# Side-chain swaps in a minibinder against a metallophosphoesterase

The site on this metallophosphoesterase from Chloroflexota posed a mixed chemical problem. Aromatic and aliphatic side chains lay among loops rich in charges and hydrogen-bonding groups, so a binder had to cover greasy surface without leaving polar atoms buried and unpaired.

The target sequence was: MICCRQSVLKVKPELKALIVSDVHSNLEAFQSVIADAERRGGFDEIWSLGDLVGYGPDPVAVIELLRGYAHKAVVGNHDLAAIGKLSTEAFNPHATQAAQWTADQLAEEQQTFLLKQPMKLRIDEFLLVHGSPRDPVWEYVVSTSAAVANFAHFDTQRCLLGHSHIPFICRPKGDSSAEFHAPTLDEQLILHEDKMIVNPGGVGQPRDGDARASYAVYDSDQDSVTHHRAEYDIPATQDKMREHKLPEFLIDRLTYGR

The starting minibinder, 89 residues long, was: PPKWRETGSVASLMLMMLLIDADYDPEVILRFMLERPRELTLKEIEELIEAAEEWEKDPRFSEEEKEKIRRIRRIAEELREIQKKRDAQ

Folding the sequences together gives this model.
């Protein structure tokens, strides 16, 4: 008798992953992203690309919000700084002040949660990392040379990363170059067989001139990524930052997405 | 100031990230990029300088922002000379 039919006994479930990066203690932004993703058809789990804390006024609340969902997470430079695993000596003064304040807010549970997050995480054909495959904590992938070098540092088809707070899609161009593209919002990008690097942009501190929270959704059934923007209550976030006397620059920049 | 999707170039992406006072000082970022093997080419440094020169003249930036852009350009010009020396070896 023929055994060829054994391969059809197991059907893998559809996965929709909500991809977020650089939430930066911004509760209002994170809640709006979750609500927007729910309105757009929902998701099964959250993939966090690091910097869950730092800068913003709600480090405990954003950690606990993420913990309330099925999730996968990698650690960023602000997460490590907040638990004393990365020196803030190289940070600018605003980032240093916010990192120190954030550390003071975390209880043991939040510290343990952040400490357990890996620097890199492979999920199927995705590598998740905060900065880059070759330097997971520090490197910004914002040059052709950095992208080309990093394509040699992962063997999955796709790498998801954040850190710059600027959404993009990056593909190899020939053997020795790379192309960066701004994503078209709300439009599915069917992922290809070629390697690519994808940045969902920043949830809690956008830096591309658009103040709305930036995020993406992966749909395994379509093998697609879609970038979105979600409006959030920026004044509410800013009021909390003023109450905690966080630096004015970090407050004011939220209005402009810079 | 322009949004990312309005510019589209890698040089503009890099200049935007440097201008916005990311986690680190622009000089720290640029020097670290140059210290790693072949992270910045002369072509990329030249393109950054060119973008900075264009943005210095763009009236959409405030004078404060233009001073930051000028500082980034000066650092990139210094790094160009360093990279020329490396490429000559």

Every structure and outcome here was computed, and no affinity measurement backs these predictions.

In the starting model, binder W4, V10, L13 and M17 covered a patch including target Y140, V142, I166 and F180. A binder loop carrying D23 and Y24 reached toward target N77, H78 and F91, while binder E44 met target T144 and S145. Each mutant was made from the best design so far, the current lead, and compared with it.

1. D23→H was predicted to be very harmful. The binder's aspartate had hydrogen-bonded to target Y55, N77, H78 and Y140 and formed a salt bridge with R207. With histidine, the binder could not be placed reliably, so there were no new contacts to interpret. A bulkier ring probably could not replace the compact carboxylate in this polar pocket.

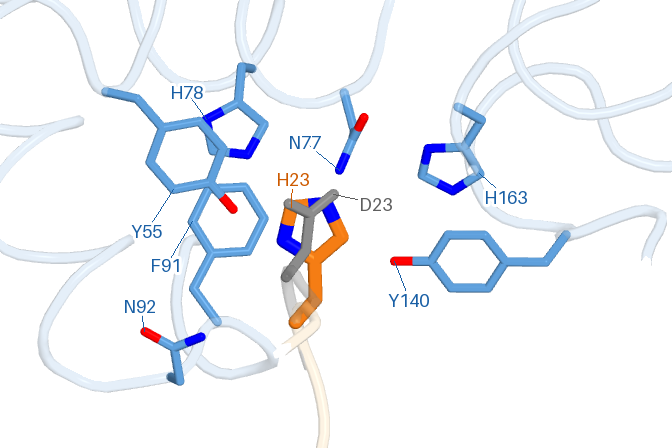
D23→H near target Y55, N77, H78 and Y140, with the old side chain gray, the new one orange and target residues blue. In every panel, a dashed line is a polar contact in that particular model; the text follows the consensus of the predictions, so the two can differ.

2. I20→Y, in the binder's second helix, was predicted to be very helpful and became the current lead. Both residues rested against target R207 and R258 and made a backbone hydrogen bond to R253. A flat aromatic ring may suit these arginines better than a branched aliphatic chain. Elsewhere, binder M14 and M17 gained contact with target V142, while binder D23 lost its bonds to target Y140 and R207.

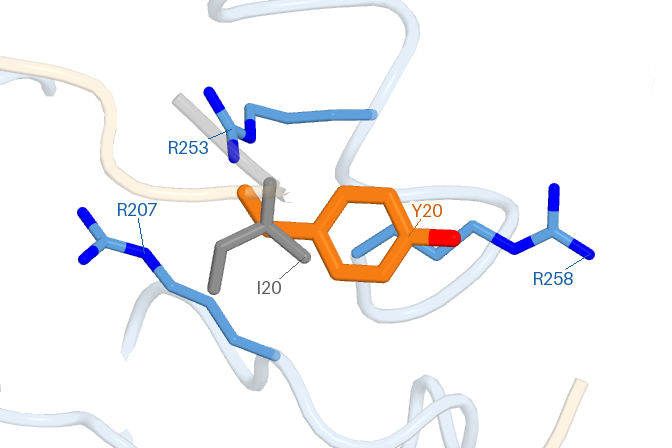
I20→Y beside target R207, R253 and R258.

3. For D23→I, the prediction was strongly harmful. Isoleucine kept the backbone pairing with target N92 and still touched target Y55, H78 and F91, even adding A95, but the hydrogen bonds to Y55, N77 and H78 were gone. Together with the histidine mutant, this suggested that filling the pocket mattered less than presenting the right polar atoms.

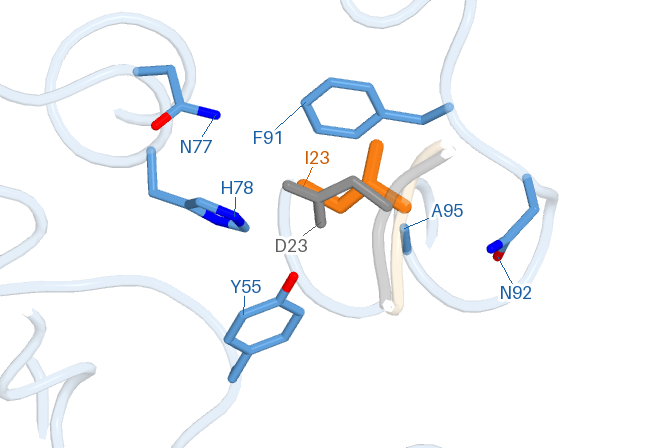
D23→I among target Y55, N77, H78, F91, N92 and A95.

4. The loop swap R36→K was predicted to be helpful and was carried forward. Arginine had formed salt bridges with target D135 and E139, whereas lysine found no lasting partner, so its own contacts did not explain the gain. The benefit may have been indirect: binder E39 no longer sat near the like charge of target E139, and binder R5 gained a salt bridge with target D208.

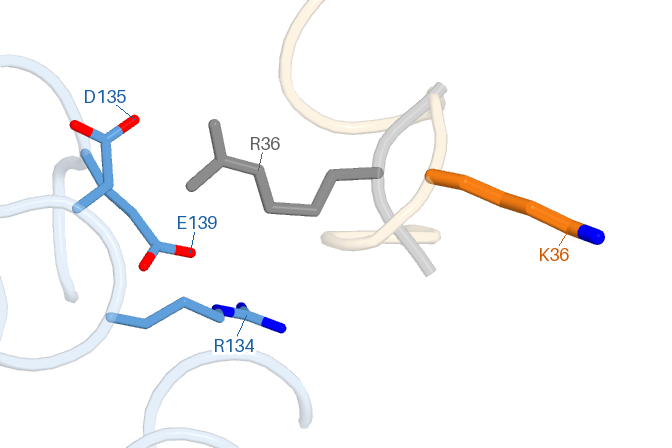
R36→K with target R134, D135 and E139.

5. E39→Q came out as harmful in the prediction and was dropped. The binder's glutamate had only grazed target S145, while glutamine lay against target E139 and made a backbone hydrogen bond to S143. However, binder P37 lost its backbone bond to target R134, and binder R38 left target E139. The new contacts may have come at the expense of the surrounding loop.

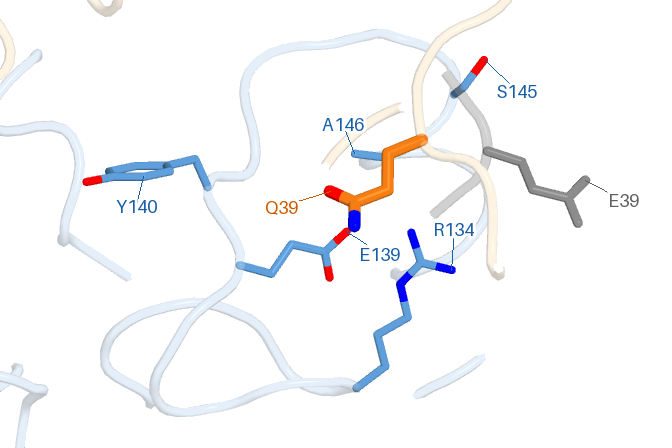
E39→Q near target R134, E139 and S145.

6. P2→N, near the binder's amino terminus, was predicted to be helpful and joined the current lead. Proline had scarcely reached target D208, but asparagine settled against it and hydrogen-bonded to its backbone. An amide offers a donor that proline lacks, which plausibly explained the gain. Binder R5 meanwhile exchanged its salt bridge with target D208 for a bond to the backbone of target P183.

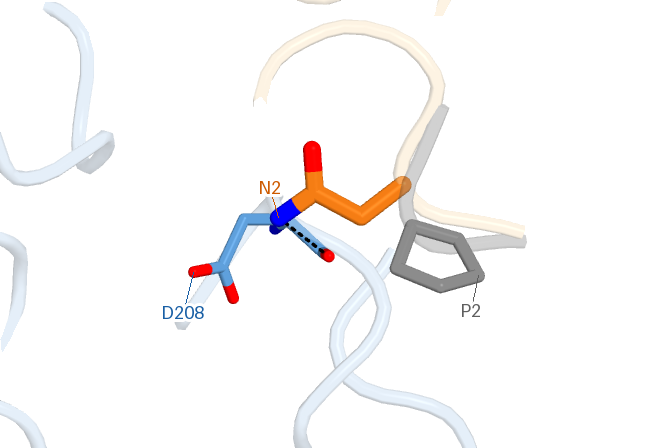
P2→N next to target D208.

7. D21→N/K36→R/E39→G was predicted to be helpful as a set and became the current lead. Binder N21 kept the hydrogen bond to target Y140 but gave up a salt bridge with R207. The restored binder R36 again paired with target D135 and E139, despite the nearby positive charge of R134, and binder G39 bonded through its backbone to target S145. Arginine may have been easier to accommodate without the acid at binder position 39, but no single swap could be credited.

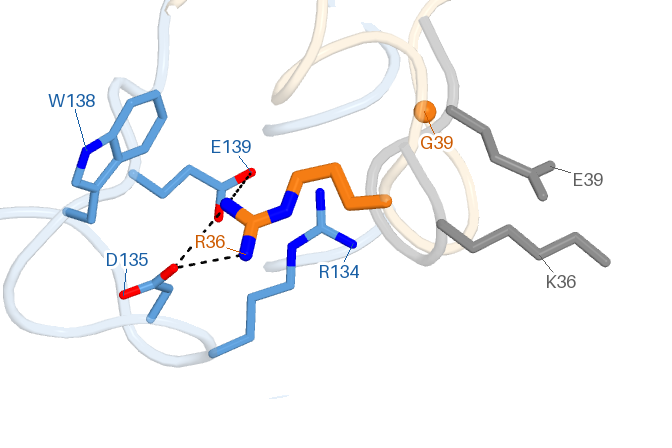
K36→R/E39→G with target R134, D135, W138 and E139.

8. E44→H, in the binder's fourth helix, was predicted to be harmless but no improvement, so the current lead stood. Glutamate had hydrogen-bonded to the backbone of target T144 and S145 and to the S145 side chain. Histidine bonded to T144 and leaned on S143 and S145, apparently a fair exchange between polar residues.

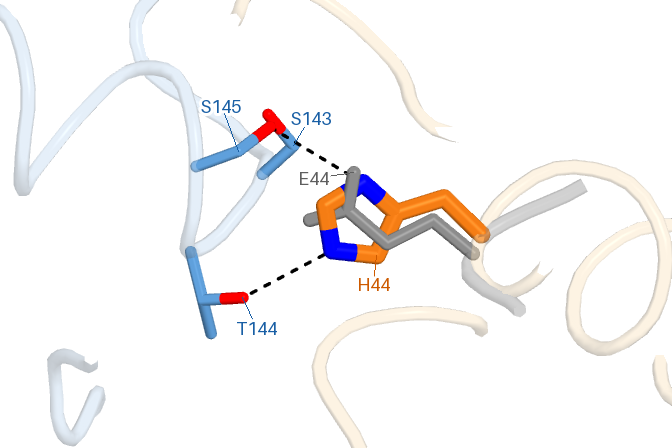
E44→H beside target S143, T144 and S145.

9. The prediction for F32→N was neutral, and the swap was not kept. Phenylalanine, in the binder's third helix, had rested on target W138, while asparagine made no persistent contact. That aromatic contact seemed dispensable, perhaps because binder Y24 and I29 also covered the tryptophan.

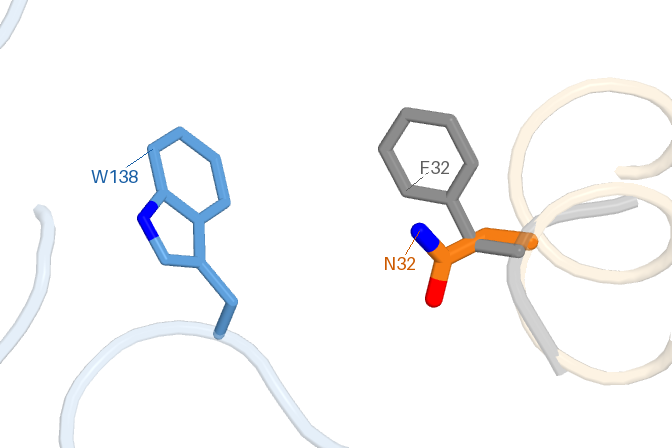
F32→N near target W138.

10. R38→M was predicted to be severely harmful. The arginine in this binder loop had touched target A149. Methionine instead met target V148 and formed backbone bonds with R134 and A146, and the whole binder moved, separating its N2 from target D208 and its W4 from target F180. Arginine may have helped set the binder's orientation, though its modest direct contact did not show how.

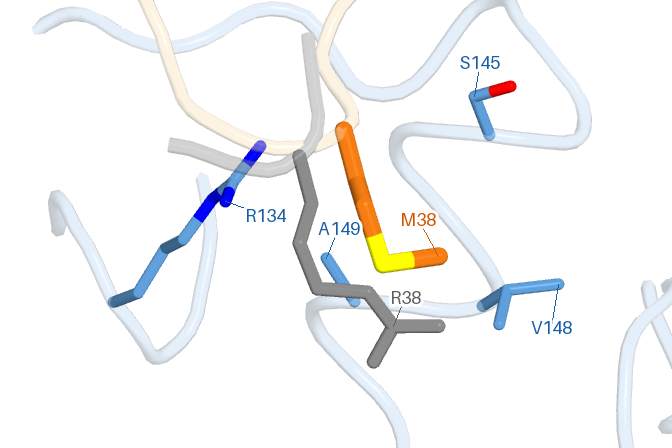
R38→M among target R134, S145, V148 and A149.

11. M14→E, in the binder's second helix, was also predicted to be very harmful. Methionine had lain across target V142 and S143, whereas glutamate touched target F168. Placing a carboxylate against this largely hydrophobic patch probably cost it water without supplying a countercharge.

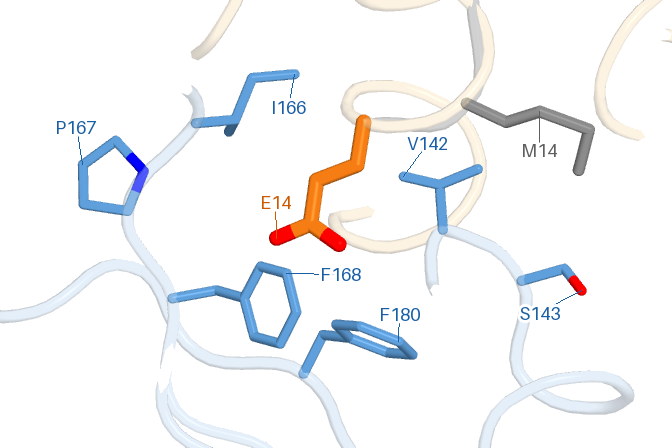
M14→E with target V142, S143, I166, F168 and F180.

12. A22→P was harmless by prediction and left the current lead in place. The binder's alanine had touched target Y55 and made backbone hydrogen bonds to N92 and H94. Proline added contact with target R207, F249, L250 and R253 but lost the H94 bond, and binder D23 lost its hydrogen bond to target N77. Gains and losses may have cancelled.

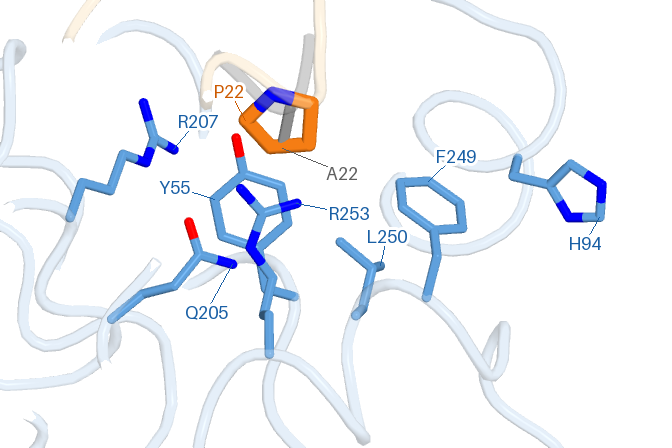
A22→P among target Y55, H94, R207, F249, L250 and R253.

13. F32→Y made no appreciable predicted difference and was not retained. The ring stayed on target W138 and also reached E139, and the new hydroxyl bonded to target D135. Binder R36, however, lost its salt bridges to those same acids, so tyrosine seemed merely to take over partners that were already engaged.

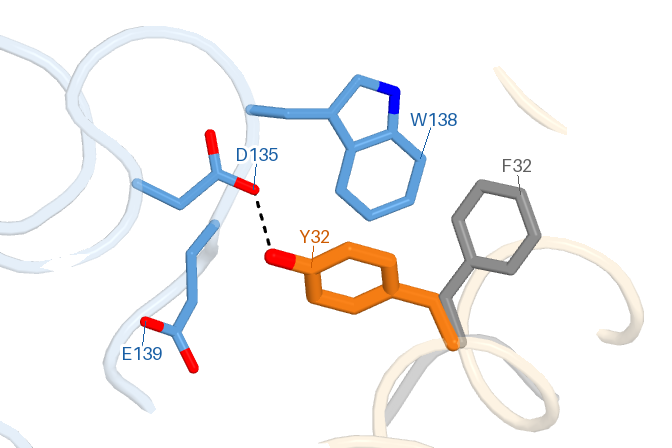
F32→Y beside target D135, W138 and E139.

14. A22→L was predicted to be harmless, without displacing the current lead. Leucine kept the contact with target Y55 and extended to R207, F249 and R253. The backbone bond to target H94 disappeared, as did the contact between binder D23 and target F91. The extra hydrophobic contact was perhaps offset by these changes in how the loop sat.

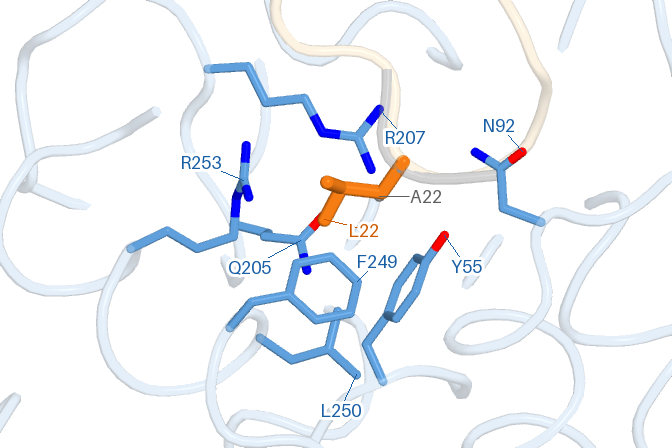
A22→L near target Y55, R207, F249 and R253.

15. T41→V was predicted to be highly harmful. Both side chains in this binder loop only brushed target S145, yet the binder shifted, and its W4 lost contact with target F180 and H181. The local contacts did not explain this. Since valine is nearly threonine's shape, the missing hydroxyl may have supported the binder's own structure.

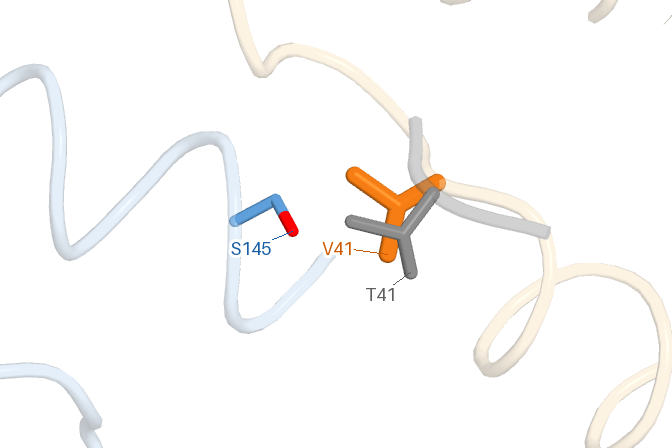
T41→V next to target S145.

16. With A22→E the predicted effect was neutral, and alanine stayed. Glutamate formed a salt bridge with target R253 and lay against target Y55, F249 and L250. In exchange, the backbone bond to target H94 was lost, along with the one from binder Y20 to target R253. Even a complementary charge appeared only to trade one interaction for another.

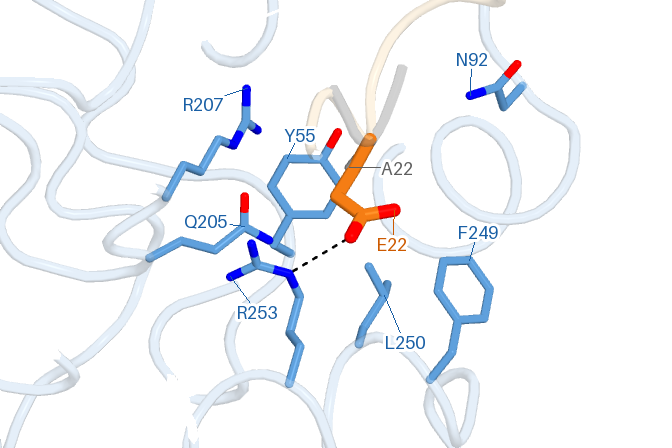
A22→E with target Y55, F249, L250 and R253.

17. A22→F/G39→L/E65→D was predicted to be very harmful and was discarded. Binder F22 reached target F249, R253 and R258 but lost the H94 bond. Binder L39 pressed against target E139 and A146, and its backbone bond moved from S145 to S143. The shorter D65, in the binder's fifth helix, lost the salt bridge to target R258. Crowding in either loop or the missing charge pair could have contributed, but the three swaps could not be separated.

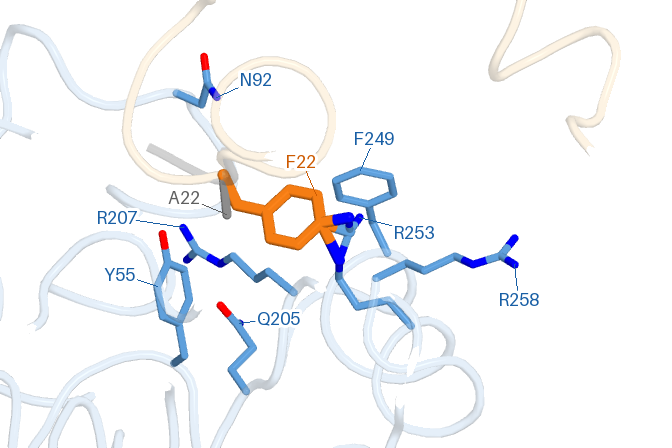
A22→F among target Y55, N92, F249, R253 and R258.

The best design overall was mutant 7, which was predicted to be far better than the start. It carried P2→N/I20→Y/D21→N/E39→G, with binder position 36 back at its original arginine.

Its sequence was: PNKWRETGSVASLMLMMLLYNADYDPEVILRFMLERPRGLTLKEIEELIEAAEEWEKDPRFSEEEKEKIRRIRRIAEELREIQKKRDAQ

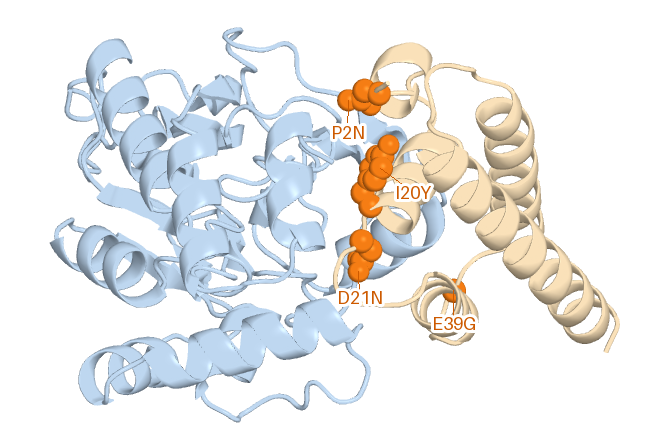
The whole final complex, with the target pale blue, the binder pale orange and the side chains that differ from the start as orange spheres.

What, then, did this target want from a binder? In the polar pocket of target Y55, N77 and H78, the predictions favored a compact hydrogen-bonding aspartate at binder position 23. Against target R207 and R258, they strongly favored tyrosine over isoleucine at position 20. The patch around target V142, I166 and F180 was covered by hydrophobic binder residues W4, V10, L13, M14 and M17, although only M14 was varied. At the edge, they preferred asparagine at binder position 2, where it could bond to the backbone of target D208. Binder N21, R36 and G39 were favored only as a combination.

The predictions were tolerant of the single swaps tried at binder positions 22, 32 and 44, where added contacts brought no clear gain. They argued against histidine or isoleucine at binder position 23, an acid at 14, glutamine at 39, and bulky residues at 22 and 39 combined with a shortened acid at 65. They also favored keeping binder R38 and T41, which touched the target only lightly but whose replacement moved the whole modelled binder.